Researcher: This site on a cyclic nucleotide-binding protein from Chlorobium mixes a long helical stretch, rich in charged and amide side chains, with hydrophobic residues on neighbouring strands. How can a two-helix minibinder suit both?

The target is MIHEMAIQKLELEMQNEELLQAREELKEGLERFTRLYDFSPAGYVTLAYDSTIIEINLTGAKILGVERSLLAGDRFGRFITQNDLTIFNALLDRVFKLKKPGSCEVALMNCNASQREKEVDGAIPDQDSVKPRSLRIKAVASEDGQECLMVFLH

The starting binder is RRDRDRRDIREYRRIIRRLRRNIRIVKSLERQKRRLLRRIKRMLEVQPNNEELKRFIRRIEAILRSLRRLRRLLERRLRRVRRERRDVRRRRRR

Predicted structure:
């Protein structure tokens, strides 16, 4: 009885060190995830079926030209040209309804607010006047089918 | 005698409380690591050739195996300590 209780107390003290180590490993893993997610060269965005933005990484917000805090709750489809919305919506249908990964290429709309804020004159007309920016998208559904993760590059 | 048994019951109660707290902490760490793992696996699905993501997944999976072993050990110890307290309580009644 007394020997067994002393053993239990000793084991609890050893467990404190194991728990501390596990907490540090979790913290390190979360920090590494943040670096991989936010500083990826690609944009990552999590969408609902109606293209509502649930979460976006820092690179994704930069590609769209809008501060990340302003993007939550907005629709990703707003940034796609009208001509390519059908292609984008077909991707969403494939991922959400068929539960299959998909890809597409769509043109980004030129955001006048972003261009106006810089007040850049005709110094770069060839880039914007010739072709809209193209966005290559790959997408997969979440396990529960309620969300979609997209990776995108331009 | 009875004073010792009363003291032992109080000590077992303390040990049980700490074991329950430690089990809750491990379960919380397991949940957080599983959530992290799911997010990284989805990133790998859209970028299947990303070797850094694959290495990260393997590391997280190893950590989850260690946490699961620790949780099971703590749960076994909790059952043992509860049995020991029950035995002390039975002696006290007699």
């Amino acid at each position: 009885m007394i020997h067994e209780m002393a053993i239990q107390k000793l084991e609890l003290e050893m467990q404190n060190e194991e728990l501390l180590q596990a907490r540090e490993e979790l913290k390190e893993g979360l920090e590494r995830f943040t670096r991989l997610y936010d500083f990826s060269p690609a944009g990552y965005v999590t969408l609902a079926y109606d293209s509502t933005i649930i979460e976006i990484n820092l690179t994704g917000a930069k590609i769209l030209g809008v501060e990340r805090s302003l993007l939550a709750g907005d629709r990703f489809g707003r940034f796609i040209t009208q001509n390519d919305l059908t292609i984008f919506n077909a991707l969403l249908d494939r991922v959400f309804k068929l539960k299959k990964p998909g890809s597409c290429e769509v043109a980004l709309m030129n955001c006048n607010a972003s261009q106006r804020e810089k007040e850049v004159d005709g110094a770069i007309p060839d880039q914007d006047s010739v072709k809209p920016r193209s966005l290559r998208i790959k997408a997969v559904a979440s396990e529960d089918g309620q969300e979609c993760l997209m990776v995108f590059l331009h | 005698r009875r004073d010792r048994d009363r003291r032992d019951i109080r000590e077992y109660r303390r040990i049980i409380r700490r074991l329950r707290r430690n089990i809750r902490i491990v379960k919380s760490l397991e949940r957080q690591k599983r959530r992290l793992l799911r997010r990284i696996k989805r990133m790998l699905e859209v970028q299947p050739n990303n070797e850094e993501l694959k290495r990260f997944i393997r590391r997280i999976e190893a950590i989850l195996r260690s946490l699961r072993r620790l949780r099971r050990l703590l749960e076994r110890r909790l059952r043992r300590v509860r049995r020991e307290r029950r035995d002390v309580r039975r002696r006290r009644r007699r």

Modeller: All structures and binding outcomes here are computed, not measured. Mutation positions refer to the binder, and each mutant is built on and compared with the current lead, initially this starting sequence.

Researcher: Does R to K at position 4, with V to A at 46, enhance affinity?

Modeller: No, predicted affinity is diminished. K4 gains contact with target I2. But V46, ending the first helix, touches target K138, A139, V140 and V151, whereas alanine reaches only V151. That lost packing may be the cost.

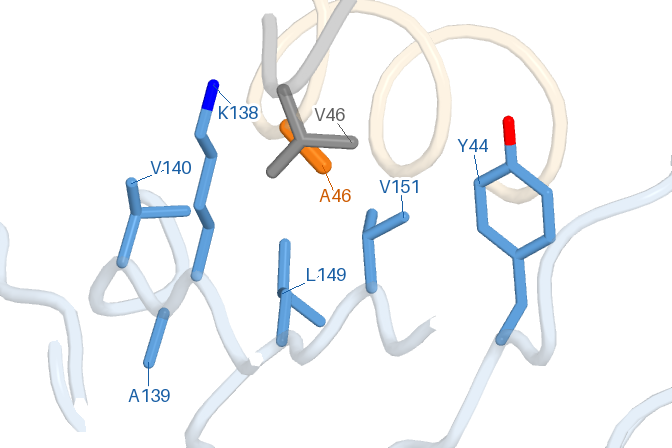
V to A at 46 near target V140 and V151, with the old side chain gray, the new orange and target residues blue. Dashes in these pictures mark polar contacts in a single prediction; the text counts only contacts that most of the models share.

Researcher: Can I order R to L at 42, with L to F at 53, without losing binding?

Modeller: Yes, predicted binding improves, making this the current lead. Position 42 trades a salt bridge to target E147 for packing on V140 and L149, while F53, on the second helix, meets target L36 more fully. Either hydrophobic gain could contribute.

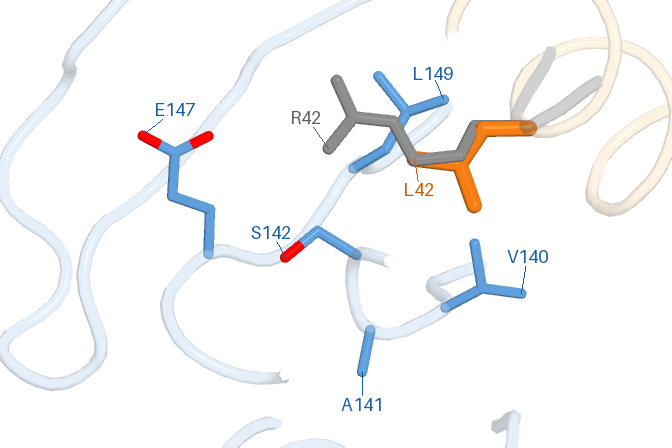
R to L at 42 near target V140, E147 and L149.

Researcher: Does Q to E at 47, with R to N at 77, damage the interface?

Modeller: No, binding is expected to hold; the lead stays. Loop residue 47 swaps its hydrogen bond with target Y44 for contact with P41, and 77 loses its salt bridge to target E11. A new bridge from binder E52 to target R32 may compensate.

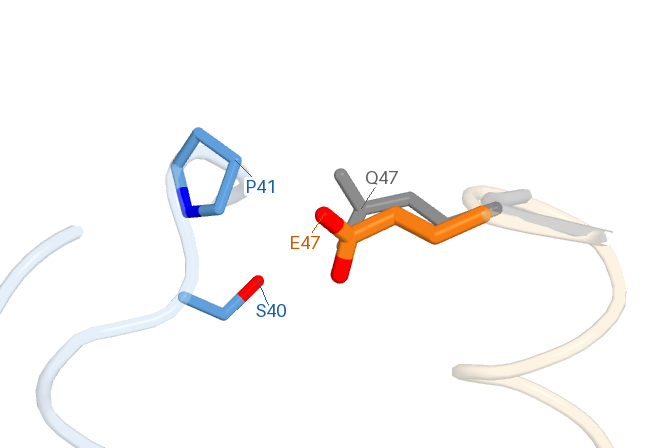
Q to E at 47 near target S40 and P41, with the old binder laid onto the new pose.

Researcher: Is I to D at 25, with R to K at 59, stronger or weaker?

Modeller: Neither, by prediction, so neither mutation is kept. A salt bridge replaces packing against target R23, perhaps an even trade, and K59 still puts positive charge beside target R32.

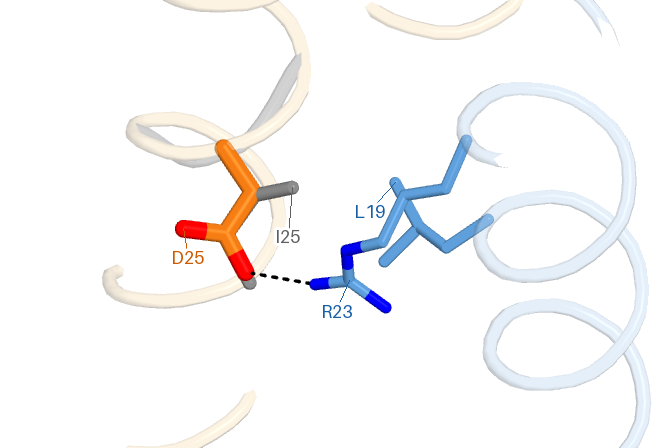
I to D at 25 near target L19 and R23.

Researcher: Would I regret L to M at 19, with F to M at 53?

Modeller: Not really; predicted binding is unchanged, as is the lead. The flexible methionines only graze target L12 and L36, where their predecessors packed. That loosening appears tolerable.

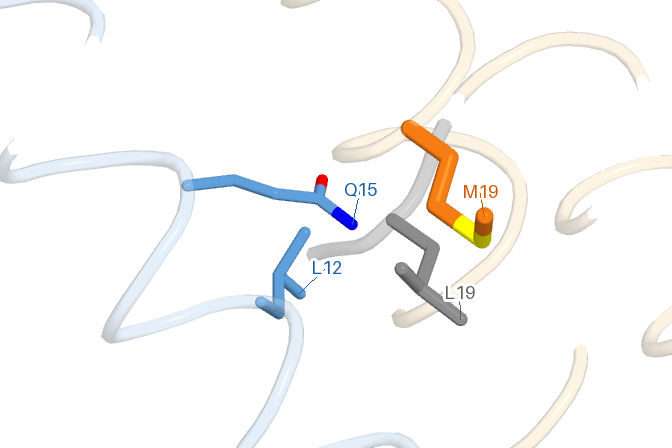
L to M at 19 near target L12 and Q15.

Researcher: Does E to Q at 45, with L to R at 73, raise affinity?

Modeller: Yes, predicted affinity is enhanced, and both carry forward. Q45 largely withdraws from target V140. L73 had no steady partner, whereas the long, positive arginine forms a salt bridge with target E18, a plausible source of the gain.

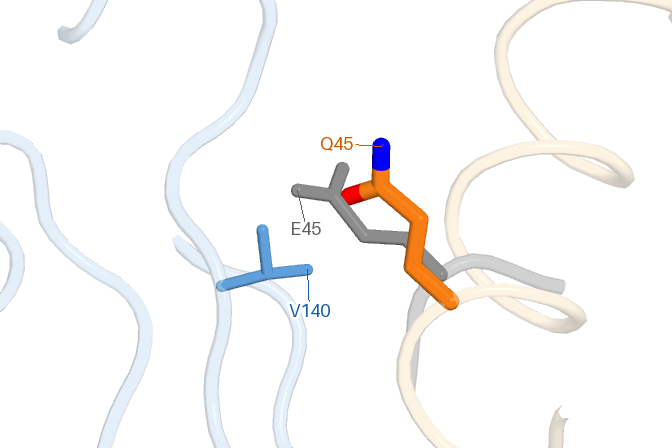
E to Q at 45 beside target V140.

Researcher: Can I safely order F to L at 56, with L to I at 74?

Modeller: Yes, modelled binding holds steady, though the lead stays. The smaller L56 keeps target R32 and F33 but loses G29 and L36. I74 rests against target Q15, as leucine did.

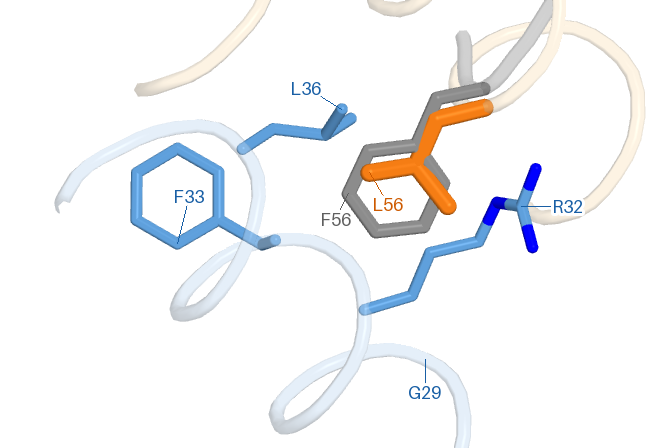
F to L at 56 near target G29, R32, F33 and L36.

Researcher: Does R to Y at 39, with E to D at 52, harm the interface?

Modeller: Yes, predicted binding suffers badly, so both are dropped. Tyrosine adds packing on target Y37 and L149 but forfeits the salt bridge to E55. The shorter D52 no longer reaches target L36. Either loss could matter.

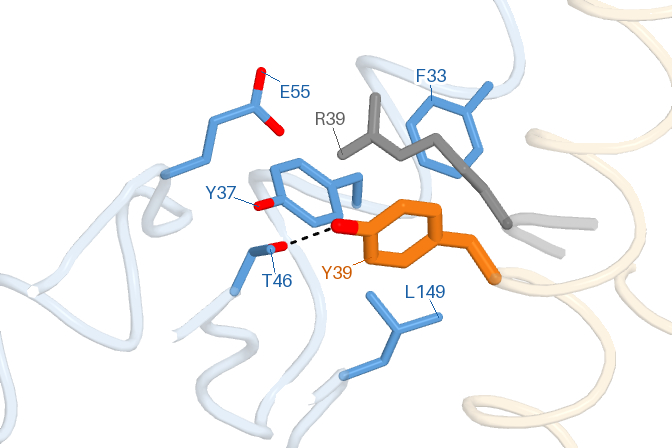
R to Y at 39 near target Y37, E55 and L149.

Researcher: Is L to N at 19, with R to N at 77, stronger or weaker?

Modeller: Stronger, by prediction, and it becomes the current lead. N19 exchanges packing on target L12 for a hydrogen bond to Q15, which binder N22 now also bonds. N77 trades the target E11 salt bridge for a hydrogen bond to Q8. Amides both donate and accept hydrogen bonds, which may suit these glutamines.

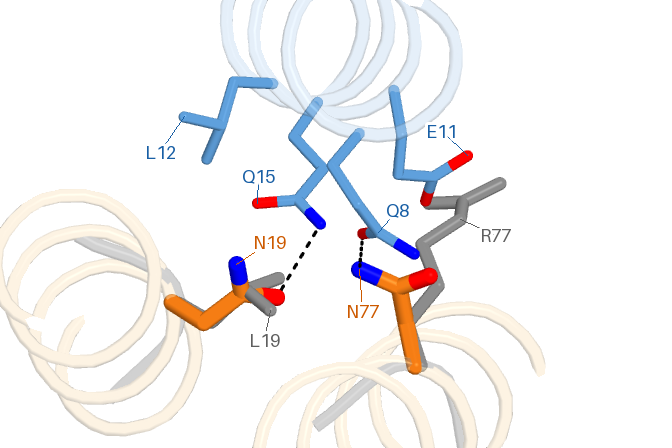
L to N at 19 and R to N at 77 near target Q8, E11, L12 and Q15.

Researcher: Would I regret E to F at 11, R to L at 39 and F to W at 56?

Modeller: Probably; predicted binding gets far worse, and none is kept. Salt bridges from 11 to target K9 and from 39 to target E55 disappear, while the bulkier W56 loses target F33. Their individual effects cannot be separated.

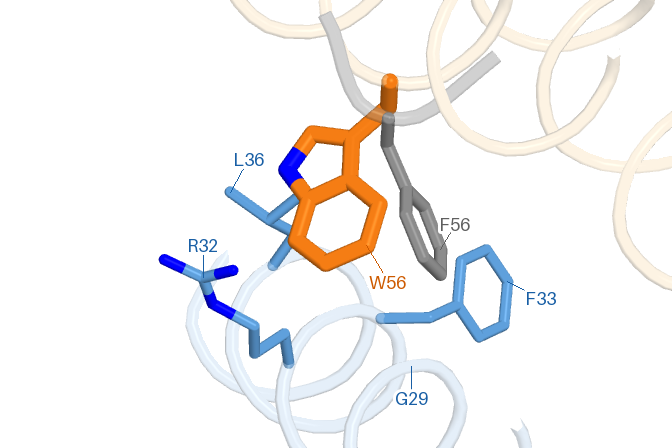
F to W at 56 near target G29, R32, F33 and L36.

Researcher: Does N to L at 19, with F to L at 53, enhance affinity?

Modeller: No, predicted affinity is diminished, so the lead stands. L19 regains target L12, but hydrogen bonds from 19 and 22 to target Q15 vanish, and L53 only brushes target L36. Methionine's similarly weak contact at 53 was tolerated, which points tentatively to the lost hydrogen bonds.

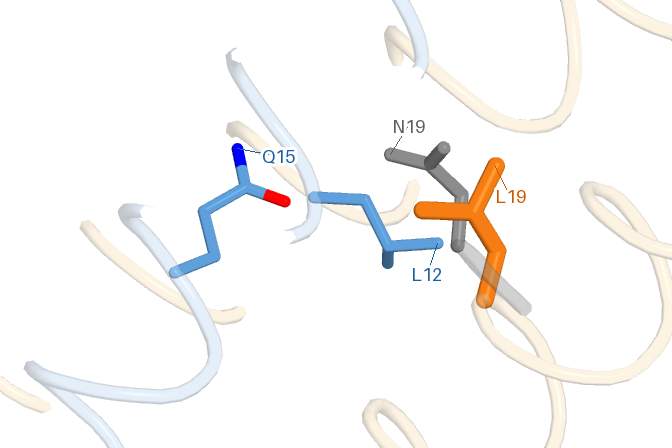
N to L at 19 near target L12 and Q15.

Researcher: Can I order L to F at 42, with E to I at 84, without losing binding?

Modeller: Yes, binding is expected to hold, leaving the lead in place. F42 adds target A141 to leucine's contacts, and I84 removes a negative charge beside target E4. Why these bring no gain is unclear.

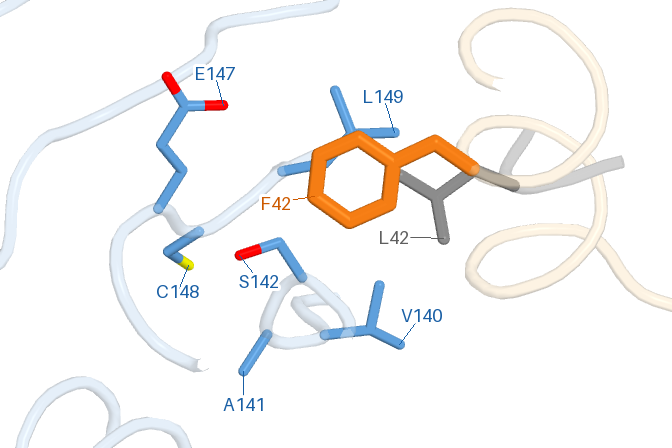
L to F at 42 near target V140, A141 and L149.

Researcher: Does R to H at 38, with F to L at 56, damage the interface?

Modeller: Yes, predicted binding suffers; both are discarded. H38 loses arginine's salt bridge to target E143, and L56 again loses target G29 and L36. Since L56 was tolerated earlier, suspicion falls on 38, though the backgrounds differ.

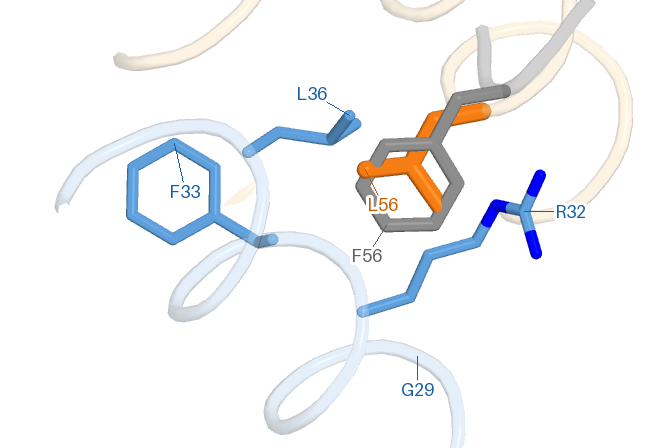
F to L at 56 near target G29, R32, F33 and L36.

Researcher: Is R to Y at 39, with E to Q at 52, stronger or weaker?

Modeller: Far weaker, by prediction, so the lead stays. Q52 preserves contact with target L36, and Y39 hydrogen-bonds to target T46, but the E55 salt bridge is gone again. That recurring loss suggests 39 needs its positive charge.

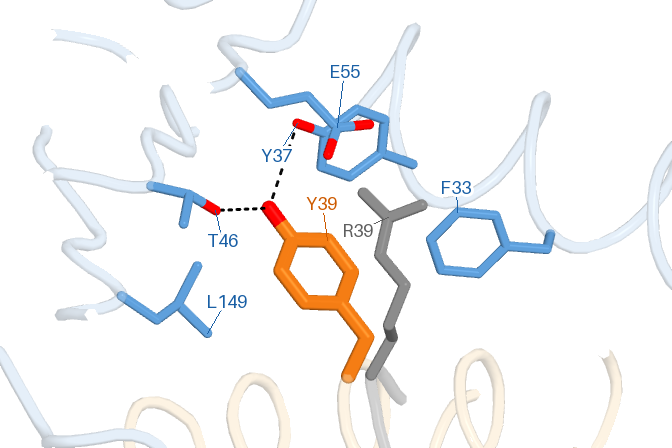
R to Y at 39 near target F33, T46 and E55.

Researcher: Would I regret Y to F at 12, with R to E at 91?

Modeller: Not really; predicted binding is unchanged, and so is the lead. F12 still packs against target M5, suggesting the hydroxyl is dispensable. Position 91 loses only a glancing contact with target M1.

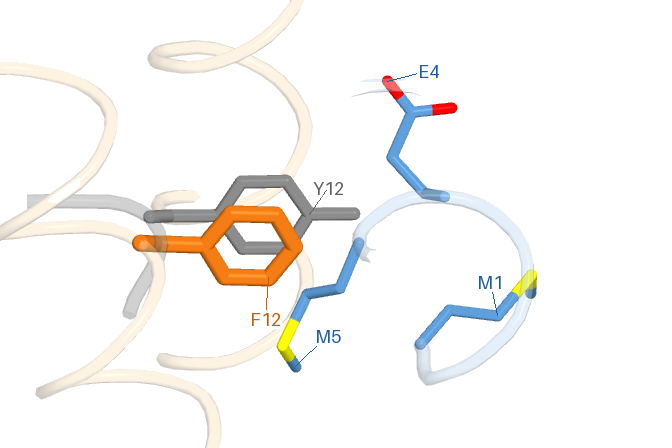
Y to F at 12 near target M1, E4 and M5.

Researcher: Does D to W at 8, with L to Q at 74, raise affinity?

Modeller: No, predicted affinity is comparable; neither is retained. W8 spreads from target M5 onto M1 and I2. Q74 adds a hydrogen bond to target Q15 while binder N19 loses its own, perhaps cancelling the benefit.

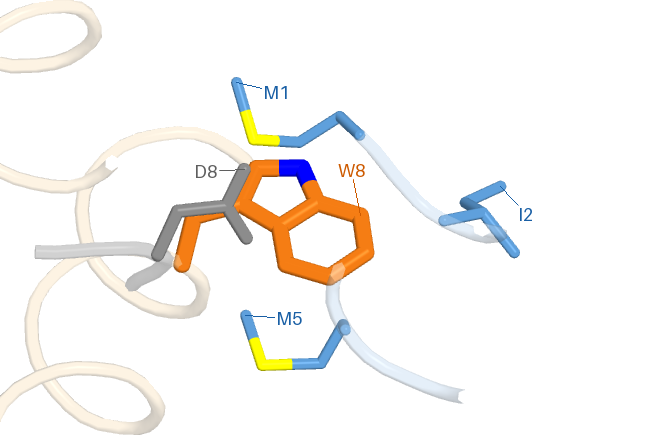
D to W at 8 near target M1, I2 and M5.

Researcher: Can I safely order I to L at 15, K to N at 33 and V to L at 46?

Modeller: Yes, predicted binding improves, and all three join the lead. L15 keeps target L12 but loses Q8, and N33 gives up a hydrogen bond to target E25's backbone. The longer L46 adds target L149 and M150, plus a backbone hydrogen bond to K138. Fuller packing there may help, as may a new salt bridge from binder R59 to target E25.

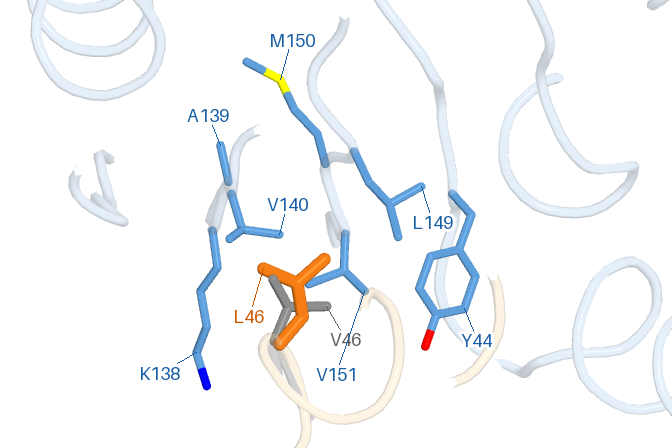
V to L at 46 near target K138, L149 and M150.

Researcher: Does R to A at 18, with E to S at 84, harm the interface?

Modeller: No, modelled binding holds, and the lead stays. A18 still touches target L12. S84 removes the like charge near target E4 but loses a hydrogen bond to Q8, possibly an even exchange.

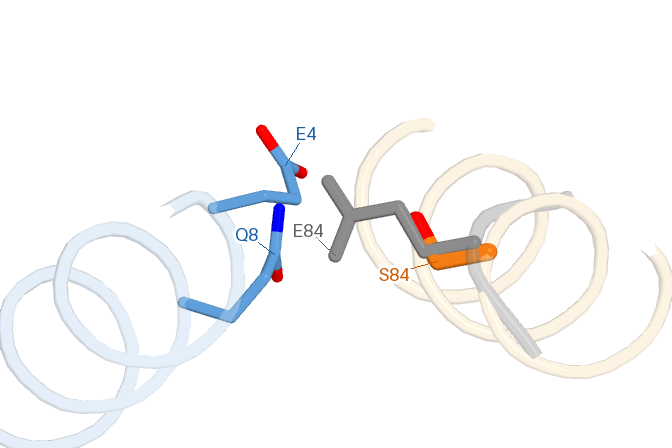
E to S at 84 near target E4 and Q8.

Researcher: Which design is best overall?

Modeller: The lead carrying L15, N19, N33, L42, Q45, L46, F53, R73 and N77. It is predicted to bind far better than the start, with a confidently modelled interface.

Its sequence is RRDRDRRDIREYRRLIRRNRRNIRIVKSLERQNRRLLRRIKLMLQLQPNNEEFKRFIRRIEAILRSLRRLRRRLERNLRRVRRERRDVRRRRRR

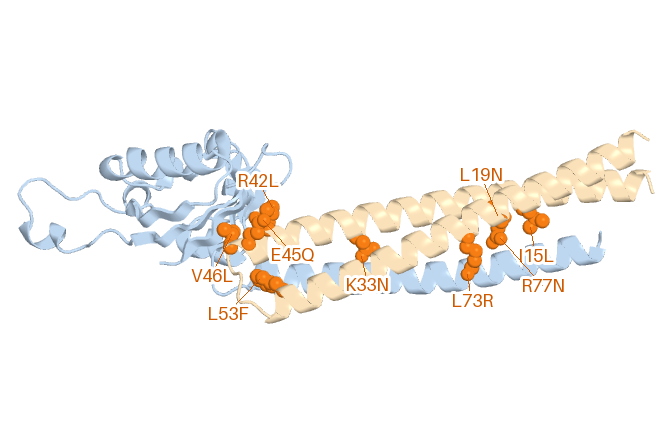
The final complex, with target pale blue, binder pale orange and side chains differing from the start as orange spheres.

Researcher: What does this target want from a binder?

Modeller: The predictions favor leucine-sized hydrophobic side chains at binder 42 and 46 against the strands around target V140, with phenylalanine also tolerated at 42. M43, F53 and F56 cover the patch around target F33 and L36. Along the polar helix, they favor asparagines at 19 and 22 facing target Q15, and arginine at 73 facing E18.

They favor keeping R39 paired with target E55, since every mutant replacing it fares far worse, and more tentatively R38 with E143. Avoid shrinking 46 to alanine, and expect little from extra bulk at 8. Because mutations always come in groups, each single-position preference remains an inference.